# Substitutions in a minibinder against a bacterial DUF3842 family protein

Target, the DUF3842 family protein: MKIGVVDGQGGGIGSQIVKKLRGVLPAEVEIFALGTNGVATANMMKAGATKGASGENAIILNIEQMDLVTGPIGIVLANSMLGELTPRVAEAVAGCRAHKVLLPVEKCGVEIAGIDHKRSLPRLIDEVVKRIEEMIGEKETVKPKGGEDAKEILLSDGCPPR

Starting binder: MTEEEVKALARELAEIFPEVGYGPLGSALLLAEAHGIDVDAVSAEHDAEAEEDPNESFLEFLIQAFERKGSLDEFVAFARSQ

All structures and effects on binding described here are a model's predictions, presumably reasonable but not measured.

## F58S

Replacing Phe58 in binder helix 4 with serine is predicted to weaken binding relative to the starting design. The phenyl ring rests on target Pro122, and without it the binder cannot be placed with confidence. A small polar side chain probably cannot cover the proline's nonpolar surface, so the starting design remains the incumbent.

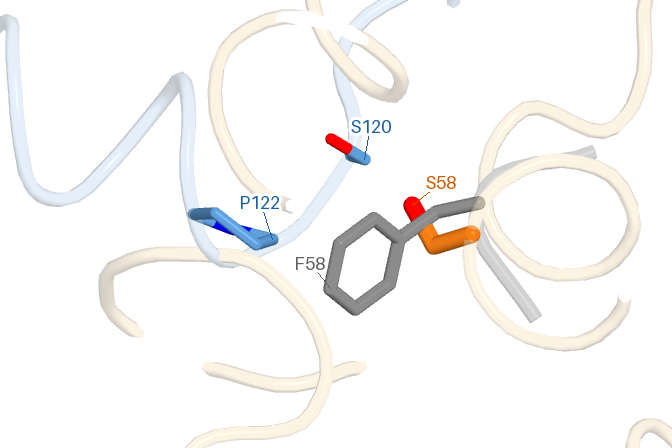
F58S laid onto the earlier design's pose, with the old side chain in gray, the new one in orange and target Ser120 and Pro122 in blue. Dashes in these pictures mark polar contacts in a single prediction; the description keeps to bonds found in a majority of the models.

## G21I

The modelled interface deteriorates with G21I. Gly21, in a binder loop, only grazes target Lys107, and the isoleucine candidate has no reliable docking position. The loop may need glycine's small size or its backbone freedom, and Gly21 stays.

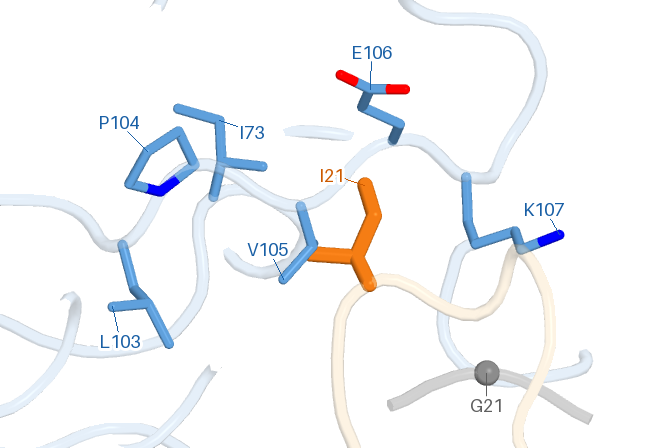
G21I laid onto the earlier design's pose, near target Ile73 and Leu103 through Lys107.

## L30N

L30N, in binder helix 2, leaves predicted binding essentially unchanged. Leucine lies against target Gly12, Ser15 and Asn43, whereas asparagine hydrogen-bonds to target Gln16. The polar contact plausibly offsets the lost packing, but with no clear gain the incumbent keeps Leu30.

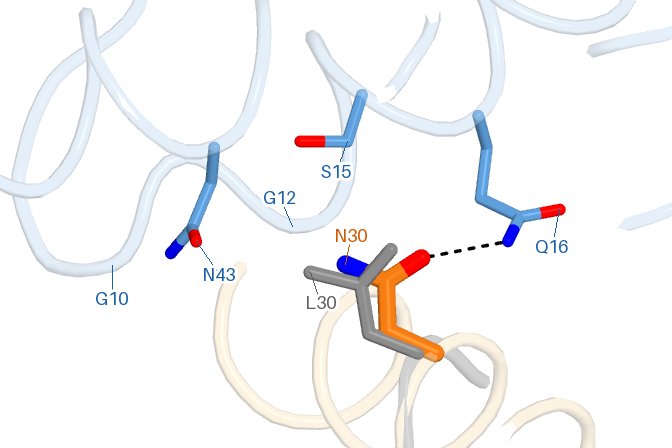
L30N with target Gly12, Ser15, Gln16 and Asn43.

## L30F

At the same position, L30F is predicted to destabilize the complex. Leucine's packing against target Gly12, Ser15 and Asn43 gives way to an uncertain binding arrangement. Since asparagine is tolerated, the likely difficulty is the bulk and rigidity of the ring, and the substitution is dropped.

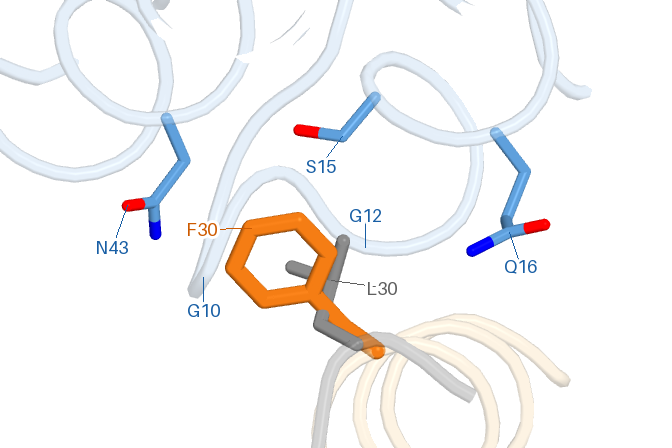
L30F with target Gly10, Gly12, Ser15 and Asn43.

## P54T

The P54T candidate is predicted to bind more tightly and becomes the incumbent. Pro54, in the binder loop before helix 4, sits against target Lys118, Arg119 and Ser120, which threonine only brushes. The gain appears next door, where binder Asp53 now packs against Arg119 and hydrogen-bonds to the backbone of Ser120, partly through its own backbone. Removing the proline's constraint may let the loop settle into a better fit.

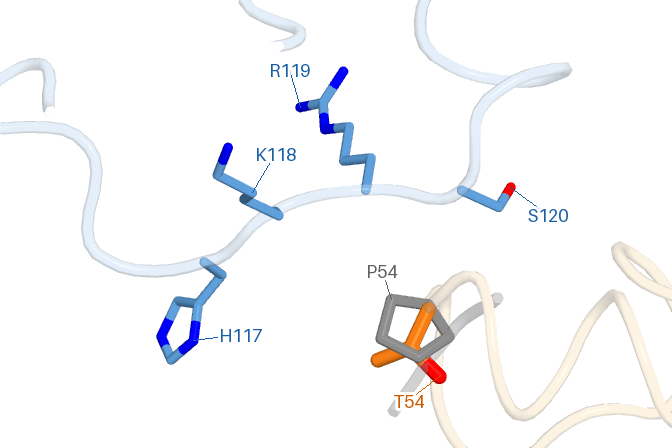
P54T beside target Lys118, Arg119 and Ser120.

## L25E

With L25E, the modelled interface deteriorates sharply. Leu25, in binder helix 2, makes a hydrophobic contact with target Leu121, and no dependable complex emerges with glutamate in its place. Burying a carboxylate against leucine would cost it its water without supplying a polar partner, which probably explains the loss. Leu25 is retained.

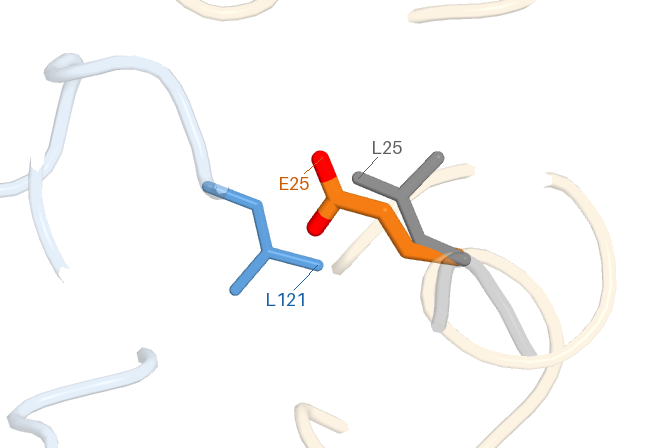
L25E next to target Leu121.

## S27D

S27D is predicted to stabilize the complex and is carried forward with P54T. Ser27, in binder helix 2, makes only glancing contact with target Gly10 and Gly12. Aspartate packs against Gly10 and hydrogen-bonds to the backbone of Gly10, Gly11 and Gly12. These glycines lead into a target helix, and such segments often present a cluster of free amide NH groups, a likely reason that a carboxylate fits here.

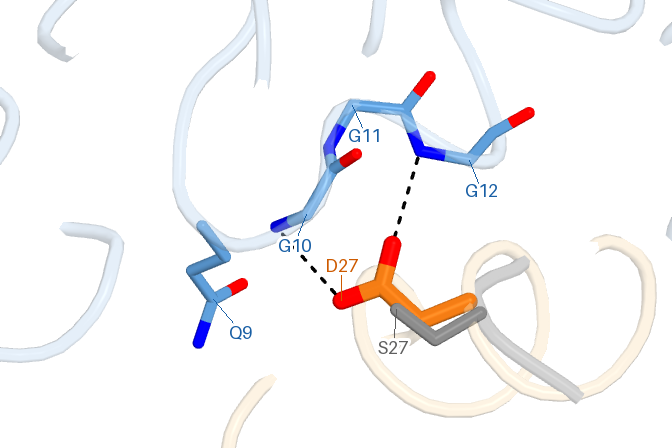
S27D with target Gln9, Gly10, Gly11 and Gly12.

## D27T

Exchanging that aspartate for threonine gives a candidate predicted to bind more weakly. The hydrogen bonds to the target's glycine backbone disappear, and Thr27 scarcely reaches Gly10 and Gly12. A new salt bridge between binder Asp53 and target Arg119 does not make up the difference. Serine and threonine both fall short, suggesting that a hydroxyl cannot replace the carboxylate, and Asp27 stays.

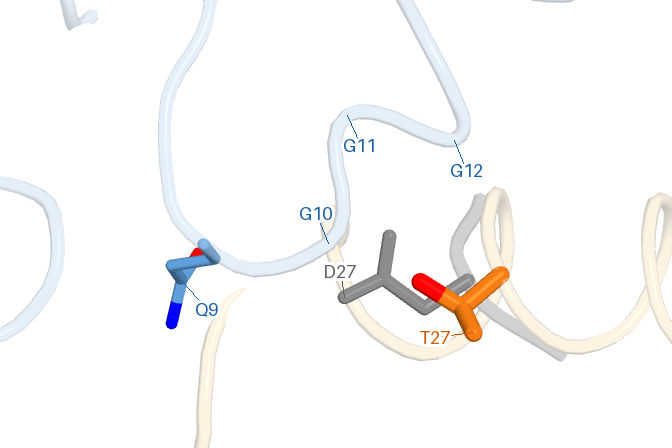
D27T with target Gln9 through Gly12.

## D47E

The modelled interface improves with D47E, which joins P54T/S27D in the incumbent. Asp47, in binder helix 3, forms a salt bridge with target Arg123. The longer glutamate instead packs against that arginine, while binder His46 gains a hydrogen bond to it. This arrangement apparently outweighs both the lost salt bridge and the approach of Glu47 to the like charge of target Asp126.

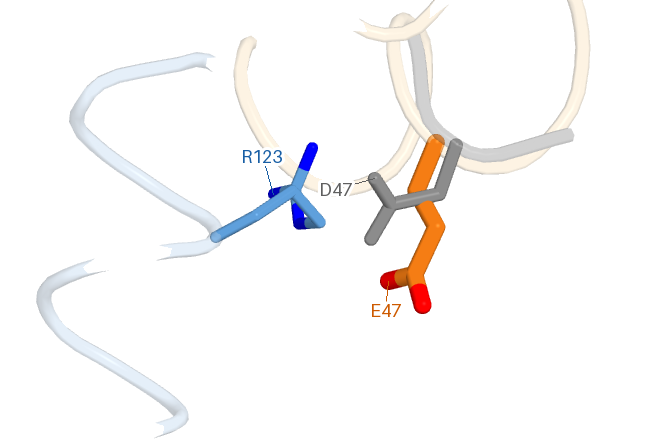
D47E beside target Arg123.

## E33G

Predicted binding holds about level with E33G. Glu33, in binder helix 2, hydrogen-bonds to target Gln16 and forms a salt bridge with target Lys19, while glycine makes no lasting contact. The contacts alone do not explain this tolerance, though polar pairs often contribute little when water competes for them. The incumbent keeps Glu33.

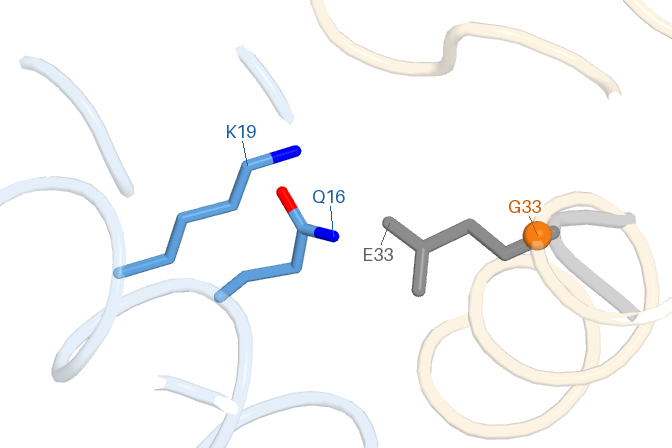
E33G with target Gln16 and Lys19.

## G26T

G26T is predicted to destabilize the complex severely. Gly26, in binder helix 2, lies just within reach of target Gly12, Ile13 and Leu121. Threonine packs against Gly12 and Ile13, and binder Tyr22 and Asp40 gain contacts with target Pro72 and Lys19, respectively. However, neighbouring Asp27 loses its packing on target Gly10 and its hydrogen bonds to Gly10 and Gly11. The added side chain probably pushes the helix off the glycine loop, so Gly26 is kept.

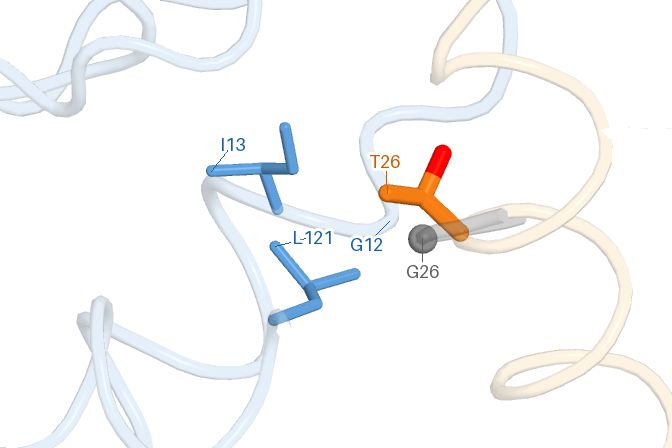
G26T among target Gly12, Ile13 and Leu121.

## F17V

The candidate carrying F17V, in binder helix 1, is predicted to bind more weakly and is set aside. Neither phenylalanine nor valine touches the target consistently, so the contacts offer no explanation. The larger ring may help support the binder's own fold.

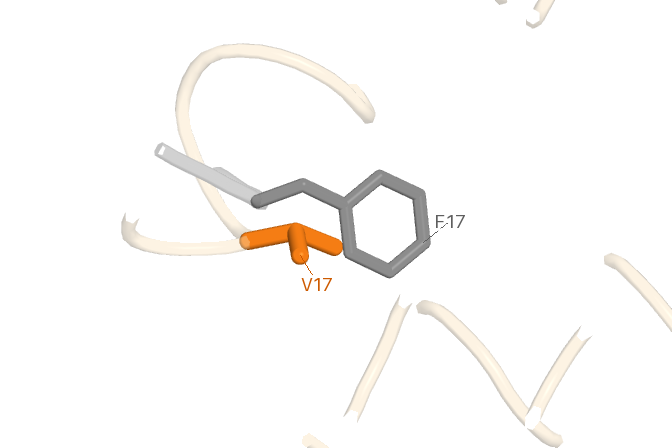
F17V, with no target residue close enough to be drawn.

## L30Y

Introducing L30Y makes the modelled interface deteriorate. In the incumbent, Leu30 lies against target Gly10, Gly12 and Asn43. Tyrosine packs against Asn43 and hydrogen-bonds to it, but gives up the glycine contacts. Together with the phenylalanine and asparagine results, this suggests that the site accepts polarity more readily than an aromatic ring. Leu30 remains.

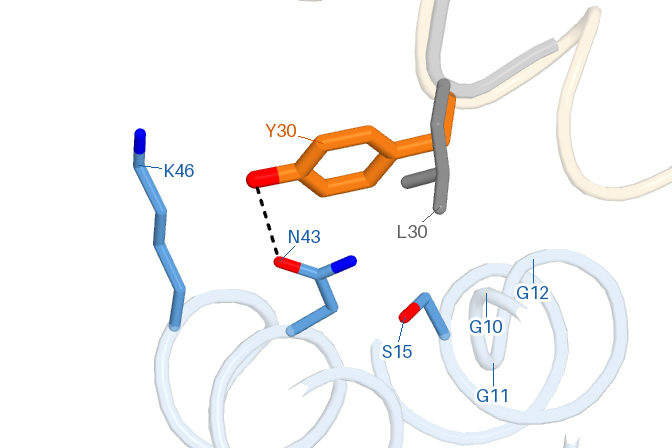
L30Y with target Gly10, Gly12, Asn43 and Lys46.

## G26Y

With G26Y, the binder is predicted to bind far more weakly. Where glycine makes only light contact, tyrosine packs against target Ile13, Val105, Leu121 and Ile125. Yet binder Asp27 loses its hydrogen bond to target Gly11, and binder Asp40 loses its salt bridge to target Lys20. As with threonine, added bulk seems to shift the binder off its polar contacts, and the candidate is not carried forward.

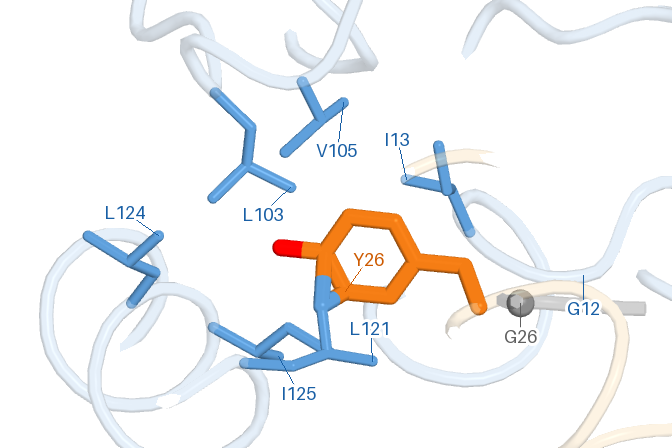
G26Y among target Ile13, Val105, Leu121 and Ile125.

## D53S

D53S is predicted to destabilize the complex, so the incumbent stands. In the binder loop, Asp53 packs against target Arg119 and Arg123, pairs its backbone with those of Arg119 and Ser120, and makes further hydrogen bonds to Ser120. Serine preserves only part of the bonding to Ser120, and binder His46 and Glu47 both lose contact with Arg123. The aspartate may therefore help hold that arginine in place. Relief of the like-charge pairing between Glu47 and target Asp126 does not compensate.

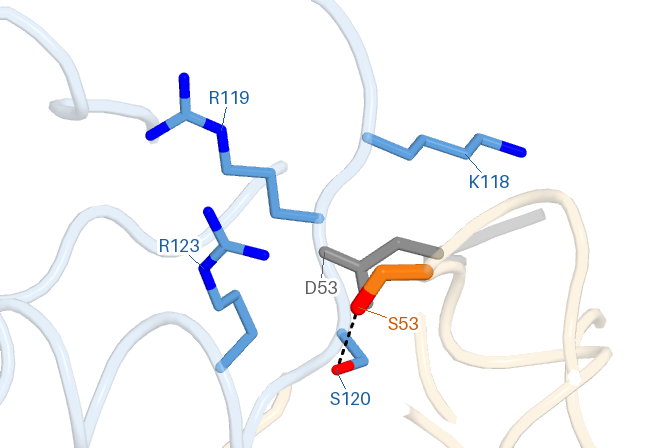
D53S with target Lys118, Arg119, Ser120 and Arg123.

## P54T/S27D/D47E

The best design in the series carries P54T/S27D/D47E. It is predicted to bind far more tightly than the starting design, and its interface is modelled with confidence.

Final binder: MTEEEVKALARELAEIFPEVGYGPLGDALLLAEAHGIDVDAVSAEHEAEAEEDTNESFLEFLIQAFERKGSLDEFVAFARSQ

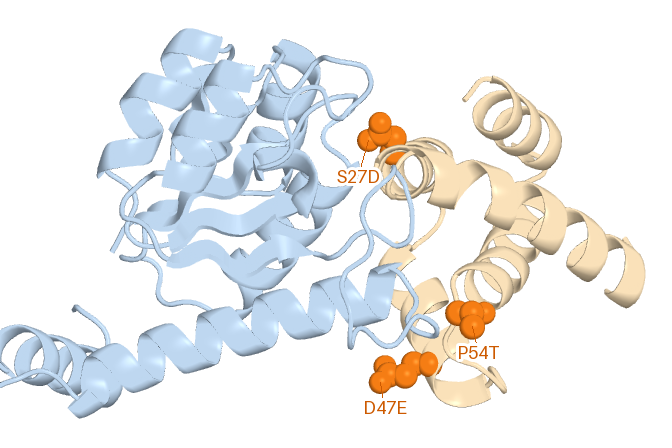
The whole final complex, with the target in pale blue, the binder in pale orange and the P54T/S27D/D47E side chains as orange spheres.

## What the predictions favor against this target

At the target's Gly10–Gly12 segment, the predictions favor aspartate at binder position 27 to accept backbone hydrogen bonds, with glycine at 26, apparently to allow a close approach. Serine and threonine do less well at 27, and extra packing at 26 does not repay the disruption of Asp27. Position 30 accepts leucine or asparagine, while phenylalanine and tyrosine are best avoided.

Along target Lys118–Arg123, they favor hydrophobic cover from binder Leu25 on Leu121 and Phe58 on Pro122, and disfavor a negative charge at 25 or a small polar residue at 58. The polar part of this stretch is best served by binder Asp53, with threonine preferred to proline at 54 and with Glu47 alongside His46 at target Arg123.

Binder Gly21 and Phe17 are worth preserving despite little or no direct contact, whereas Glu33 appears dispensable despite its salt bridge. Above all, the predictions favor keeping Leu25 against the target while leaving the hydrogen bonds of Asp27 and Asp53 intact.